User: How can a nanobody grip a surface where hydrophobic side chains lie among charged ones? The target is a RelE family toxin from a Bacteroidota toxin-antitoxin system.

Target sequence: MKVKWAHKAKIDYVDTLSYWKDRNGSTLYPQKIDTAVLKLEKEIAANPYFLAKYNNNLNLYRRSLMRGKYYLYYHIDEYNGVITIARFRSARQIPL

Starting nanobody: EVQLVESGGGLVQAGGSLRLSCVASGIITDGDFLAWYRQPPGNERDWVATILEKKILYADSVKGRFTVSRDNAKNTLYLQMNSLEPEDTATYYCWDLDRSIWGQGTLVTVSS

Expert: It has to cover the nonpolar patches without burying charges that lack a partner. Here the binder's Phe33, Leu52 and Leu57 lie along a target helix, from Lys10 to Ser18. Its CDR3 loop reaches the target's first strand, and framework residues meet target Thr27, Asp34 and Leu38.

All structures and binding effects here are computed predictions, not experimental measurements. Numbering is sequential along each chain rather than by an antibody scheme. Every substitution is in the binder, and each mutant is compared with the baseline, the best design so far.

User: What does phenylalanine 33 to histidine do?

Expert: It ranks worse. Phe33 in CDR1 rests against target Lys10, Tyr13 and Val14, while histidine reaches only the first two. The smaller, more polar ring probably covers this patch less well.

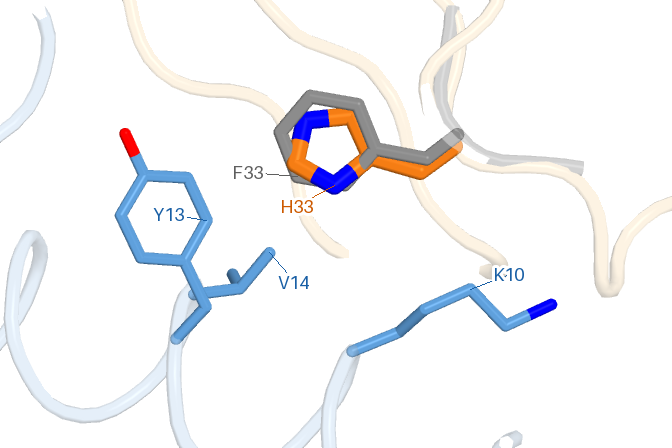
Phenylalanine 33 to histidine, with the old side chain gray, the new one orange, and target Lys10, Tyr13 and Val14 blue. These views use one predicted model apiece and draw its polar contacts as dashes; some don't hold up in repeat predictions, and the text doesn't count them.

User: What about leucine 57 to lysine with aspartate 98 to glutamate?

Expert: The pair is predicted to weaken binding greatly. In the baseline, Leu57 in CDR2 touches target Leu17 and Ser18, and Asp98 in CDR3 forms a salt bridge with target Lys10. The mutant has no reliable pose. Either a charge on the nonpolar patch or a longer acid could be responsible.

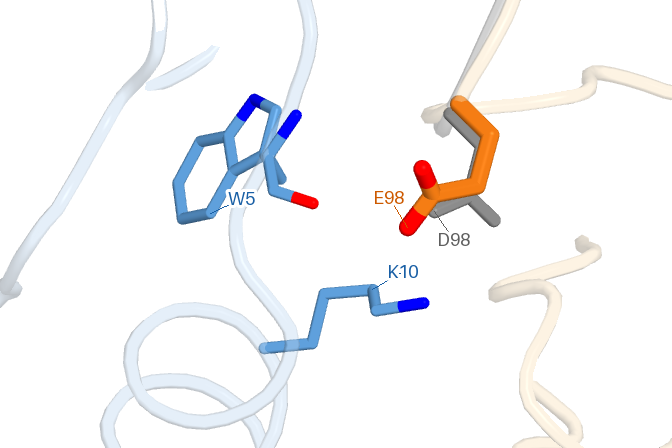
Aspartate 98 to glutamate near target Trp5 and Lys10, with the mutant laid onto the baseline's pose.

User: And leucine 52 to tryptophan with tyrosine 58 to threonine?

Expert: This mutant ranks worse. Trp52 keeps leucine's contacts with target Lys10, Ile11 and Val14 and adds His7, while position 58 stays at the fringe. Binder Leu57, however, loses target Ser18. Tryptophan may be too bulky, or Tyr58 may support CDR2; the two effects cannot be separated.

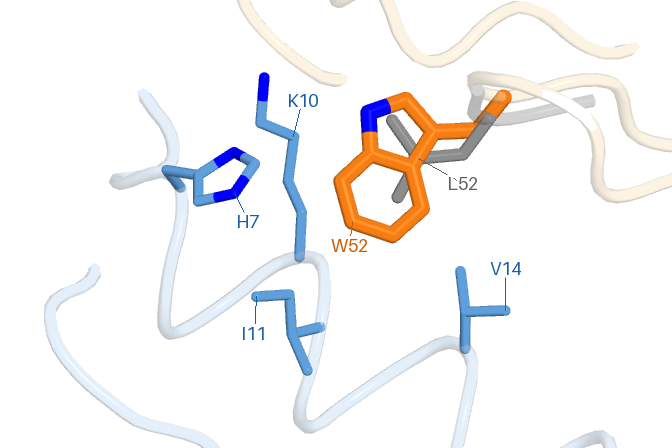
Leucine 52 to tryptophan beside target His7, Lys10, Ile11 and Val14.

User: How does leucine 57 to glutamate fare?

Expert: It ranks far worse. The complex cannot be placed with confidence, so the new contacts are unknown. A carboxylate is costly to strip of water and probably makes a poor replacement for leucine against target Leu17.

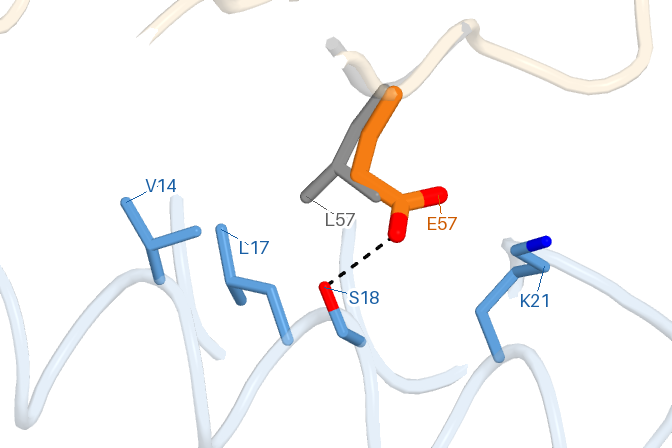
Leucine 57 to glutamate with target Val14, Leu17, Ser18 and Lys21.

User: And leucine 52 to glutamate?

Expert: Binding is predicted to weaken sharply, and no dependable pose emerges. Although target Lys10 offers an opposite charge, Leu52 also covers target Ile11 and Val14, which likely need a nonpolar partner.

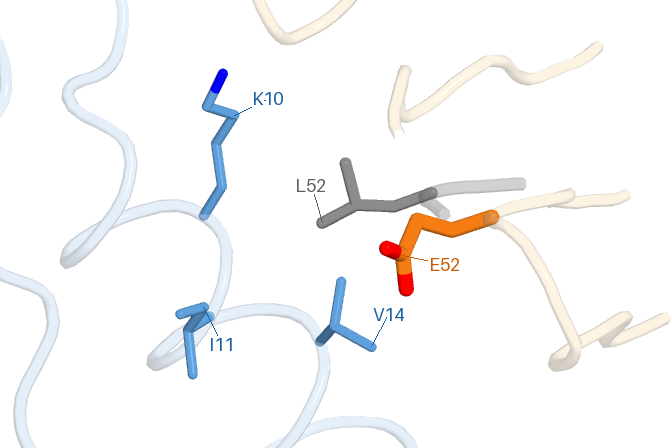
Leucine 52 to glutamate beside target Lys10, Ile11 and Val14.

User: What happens with arginine 99 to tyrosine?

Expert: The ranking hardly moves. Arg99 in CDR3 hydrogen-bonds through its backbone to target Lys2, whereas tyrosine only grazes target Lys2, Val3 and Lys4. That bond seems to contribute little.

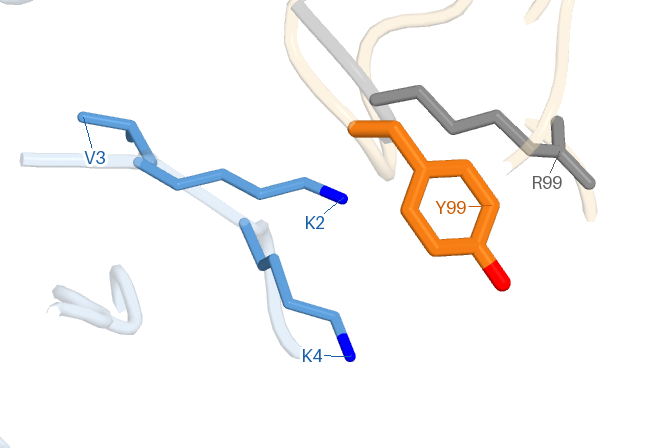
Arginine 99 to tyrosine near target Lys2, Val3 and Lys4.

User: What about glutamate 53 to lysine?

Expert: It ranks about the same. Glu53 in CDR2 brushes target His7 and Ile11, and lysine brushes only His7, so the position is probably too peripheral for charge reversal to matter. Binder Leu97 gains contact with target Lys10, without evident benefit.

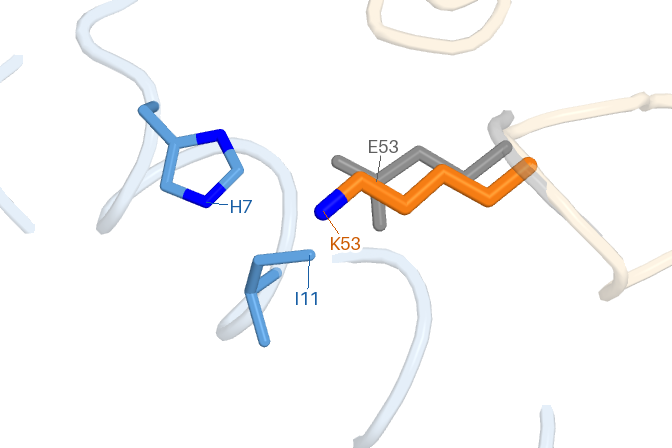
Glutamate 53 to lysine near target His7 and Ile11.

User: And leucine 97 to aspartate?

Expert: That is predicted to weaken binding severely. Leu97 in CDR3 leans on target Trp5, and the mutant has no trustworthy pose. A short, charged side chain is presumably a poor partner for that aromatic ring.

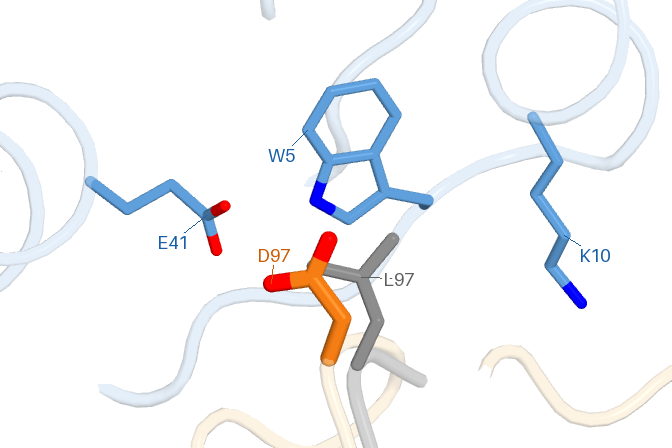
Leucine 97 to aspartate with target Trp5, Lys10 and Glu41.

User: How about leucine 52 to phenylalanine?

Expert: It ranks better and replaces the starting design as the baseline. Phe52 retains target Lys10, Ile11 and Val14 and also reaches His7. A flat, nonpolar ring plausibly covers more of the helix. Tryptophan reaches the same residues in a mutant that ranks worse, so either ring size matters or the accompanying substitution at 58 is costly.

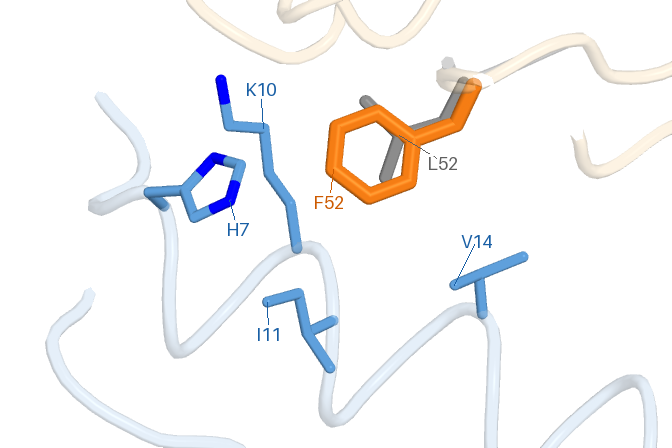
Leucine 52 to phenylalanine beside target His7, Lys10, Ile11 and Val14.

User: What does glycine 31 to aspartate do?

Expert: Predicted binding is essentially unchanged, so glycine stays. Asp31 in CDR1 keeps the backbone hydrogen bond to target Lys10, adds a salt bridge to it and hydrogen-bonds to target His7. Meanwhile, binder Phe52 loses its contact with that histidine. This loss, or the cost of desolvating the acid, may cancel the gains.

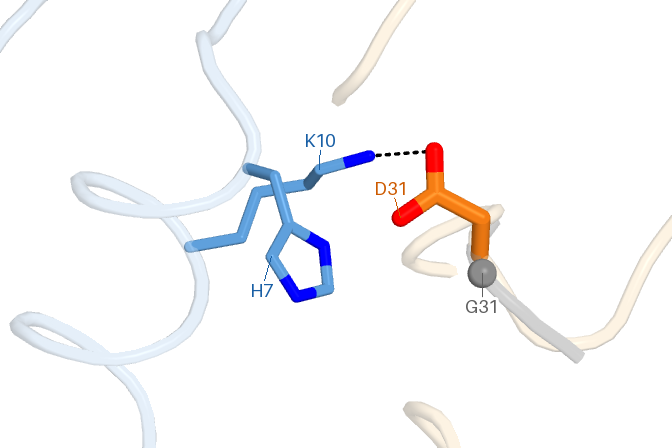
Glycine 31 to aspartate near target His7 and Lys10.

User: And tyrosine 58 to histidine with leucine 97 to asparagine?

Expert: Together they rank far worse. Position 58 still skims target Thr27 and position 97 still meets target Trp5, so the contacts do not explain the drop. A polar amide against tryptophan is a plausible cause, in line with the aspartate result at 97, but His58 may contribute.

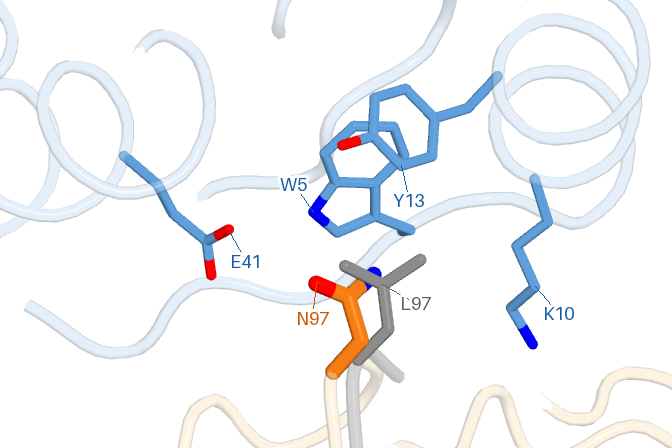
Leucine 97 to asparagine with target Trp5, Lys10, Tyr13 and Glu41.

User: What about glycine 31 to asparagine with aspartate 98 to serine?

Expert: This pair is predicted to strengthen binding, and both join Phe52 in the baseline. Asn31 keeps the backbone bond to target Lys10 and settles against target His7. Ser98 trades the salt bridge with that lysine for a hydrogen bond, and its backbone bonds to the backbone of target Trp5.

Elsewhere, binder Leu97 reaches target Tyr13, and the backbone of binder Tyr58 bonds to target Thr27, which loses its packing against binder Asp60. The small serine may let CDR3 sit closer to the target strand, though this mutant alone cannot divide the credit.

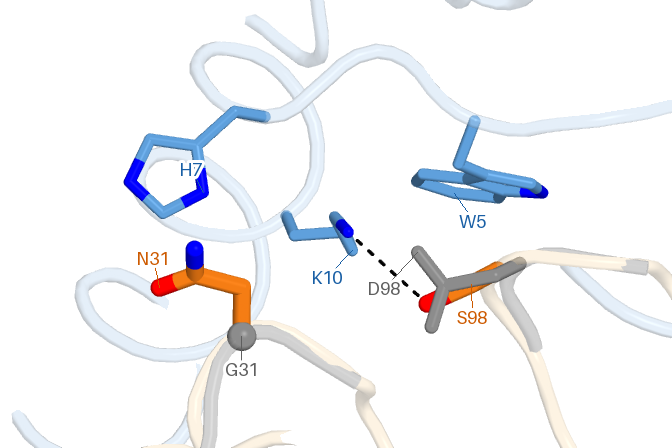
Aspartate 98 to serine and glycine 31 to asparagine with target Trp5, His7 and Lys10.

User: How does alanine 59 to tryptophan fare with serine 98 to isoleucine?

Expert: The mutant ranks far worse, with no credible pose. Ala59 in CDR2 only just reaches target Thr27, and tryptophan may not fit there. Isoleucine lacks serine's hydroxyl for bonding to target Lys10 and could disturb the backbone pairing with target Trp5. Either might account for the result.

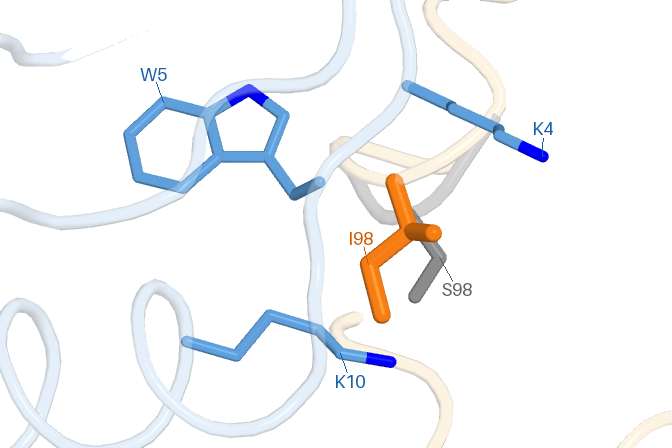
Serine 98 to isoleucine near target Lys4, Trp5 and Lys10, with the mutant laid onto the baseline's pose.

User: And leucine 57 to isoleucine with arginine 99 to serine?

Expert: Binding is predicted to weaken markedly. Ile57 keeps the baseline's contacts with target Leu17 and Lys21 and adds Ser18, while position 99 remains marginal. Binder Asp60 regains its packing against target Thr27, but binder Tyr58 loses its bond to that threonine, and binder Leu97 loses target Lys10. Branching next to the backbone may shift CDR2, though these modest changes hardly explain so large a drop, and Ser99 may share the blame.

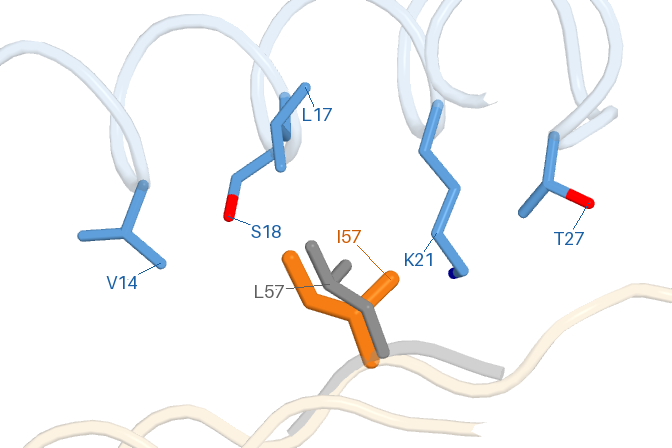
Leucine 57 to isoleucine with target Val14, Leu17, Ser18, Lys21 and Thr27.

User: What about leucine 97 to phenylalanine with serine 98 to phenylalanine?

Expert: It ranks far worse. In the baseline, Leu97 fits among target Trp5, Lys10 and Tyr13, and Ser98 hydrogen-bonds to the first two. The mutant's placement is uncertain, but two adjacent rings probably overcrowd this spot.

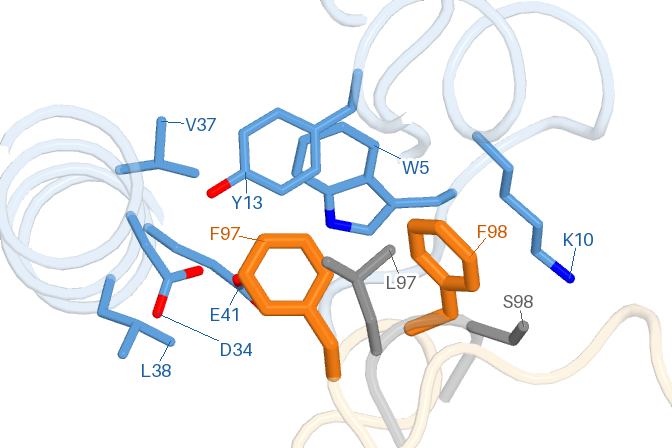
Leucine 97 to phenylalanine and serine 98 to phenylalanine with target Trp5, Lys10, Tyr13, Asp34, Val37, Leu38 and Glu41.

User: What does alanine 59 to aspartate do?

Expert: It is predicted to weaken binding greatly. Asp59 makes new hydrogen bonds to target Thr27 and Gln31, and binder Trp47 and Asp60 also gain contacts. Yet the binder's Leu57, Tyr58 and Leu97 lose their respective interactions with target Lys21, Thr27 and Lys10, and binder Lys63 approaches the like charge of target Lys21. The new bonds apparently cannot pay for the disturbance around them.

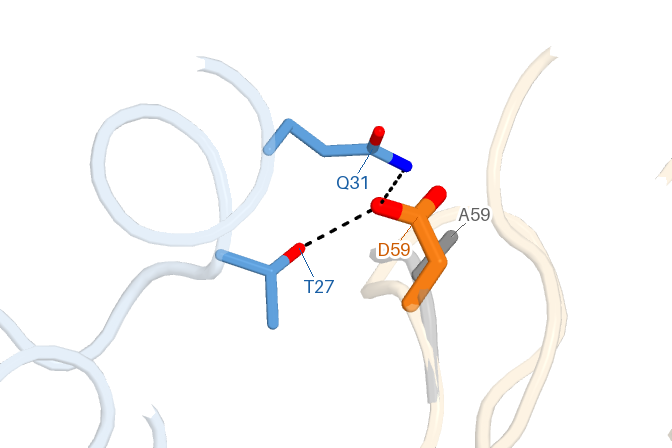
Alanine 59 to aspartate beside target Thr27 and Gln31.

User: And asparagine 31 to threonine with leucine 97 to valine?

Expert: This combination ranks far worse. Thr31 preserves asparagine's contacts, but Val97 holds only target Trp5, giving up Lys10 and Tyr13. Binder Ser100 also loses its bond to the backbone of target Val3. Valine's shorter reach is the likelier cause, although it is not isolated.

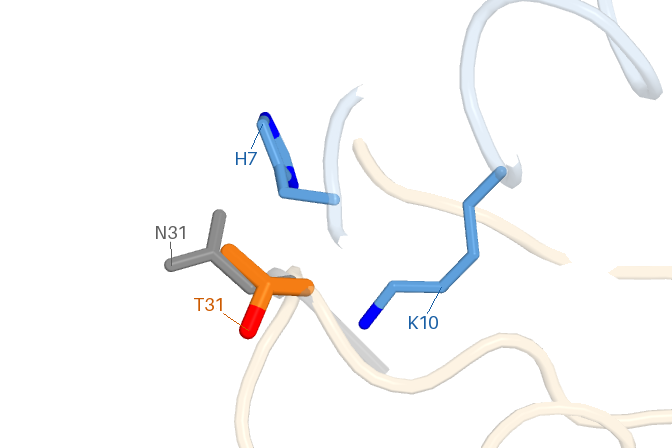
Asparagine 31 to threonine near target His7 and Lys10.

User: What happens with threonine 29 to serine and asparagine 31 to glycine?

Expert: The mutant ranks about level with the baseline, which stays as it is. Position 29 has no lasting target contact either way. Gly31 loses target His7 but keeps the backbone bond to target Lys10, and binder Trp95 gains target Glu41. Since Asn31 looks dispensable, Ser98 probably supplies most of their joint gain, assuming Ser29 is neutral.

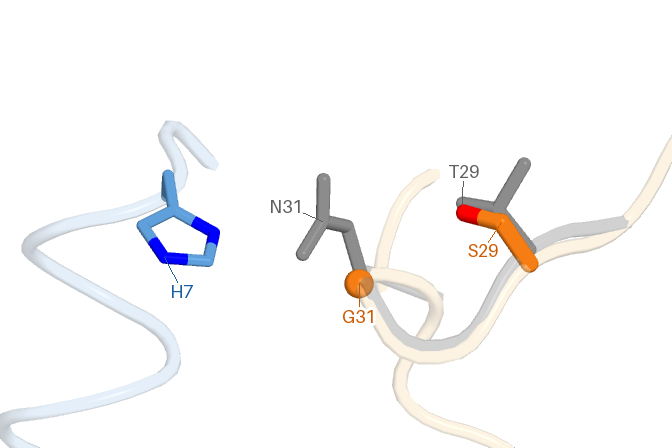
Asparagine 31 to glycine and threonine 29 to serine with target His7.

User: How about tryptophan 95 to phenylalanine?

Expert: Predicted binding holds about steady, and Trp95 is retained. Either ring at this CDR3 position lies against target Leu38, so the smaller one seems sufficient, even though binder Leu97 loses contact with target Lys10.

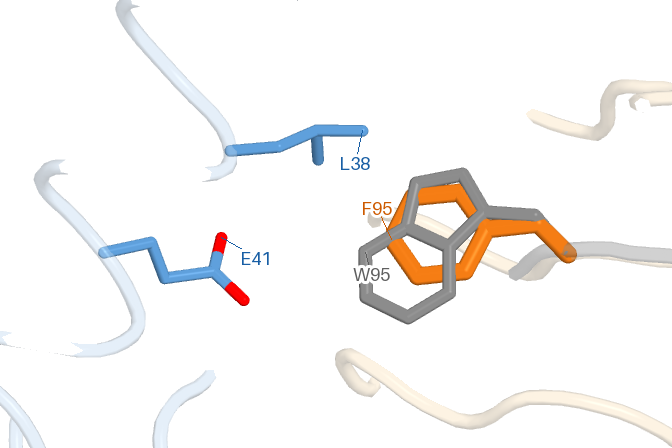
Tryptophan 95 to phenylalanine near target Leu38 and Glu41.

User: Which design ranks best overall?

Expert: The one combining glycine 31 to asparagine, leucine 52 to phenylalanine and aspartate 98 to serine. It ranks far better than the start, and its interface is predicted with confidence.

Its sequence: EVQLVESGGGLVQAGGSLRLSCVASGIITDNDFLAWYRQPPGNERDWVATIFEKKILYADSVKGRFTVSRDNAKNTLYLQMNSLEPEDTATYYCWDLSRSIWGQGTLVTVSS

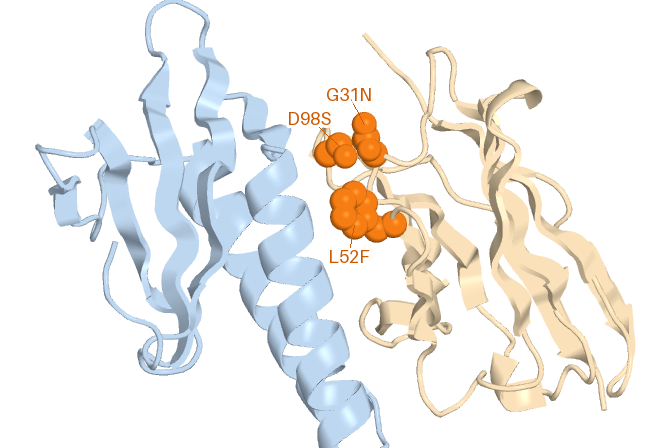
The whole final complex, with the target pale blue, the binder pale orange and the side chains that differ from the start as orange spheres.

User: So what does this target want from a binder?

Expert: The predictions favor nonpolar side chains of the appropriate shape along the target helix: binder Phe33 and Phe52 around target Lys10 and Val14, and binder Leu57 against target Leu17. In CDR3 they favor leucine at 97 beside target Trp5, followed by a small polar serine at 98 whose backbone pairs with the strand. Either tryptophan or phenylalanine serves at 95.

The binder's Tyr37, Trp47, Lys55, Asp60, Ser100 and Trp102 complete the modelled interface with aromatic packing, hydrogen bonds and a salt bridge, though no mutant tests them. Binder positions 31, 53 and 99 tolerate at least some change.

The predictions argue against acids at 52, 57, 59 and 97. Less certainly, because the evidence comes from paired substitutions, they also disfavor bulk at 98 and even conservative replacements for the leucines at 57 and 97. They favor preserving the overall fit above adding hydrogen bonds or salt bridges at the expense of neighboring contacts.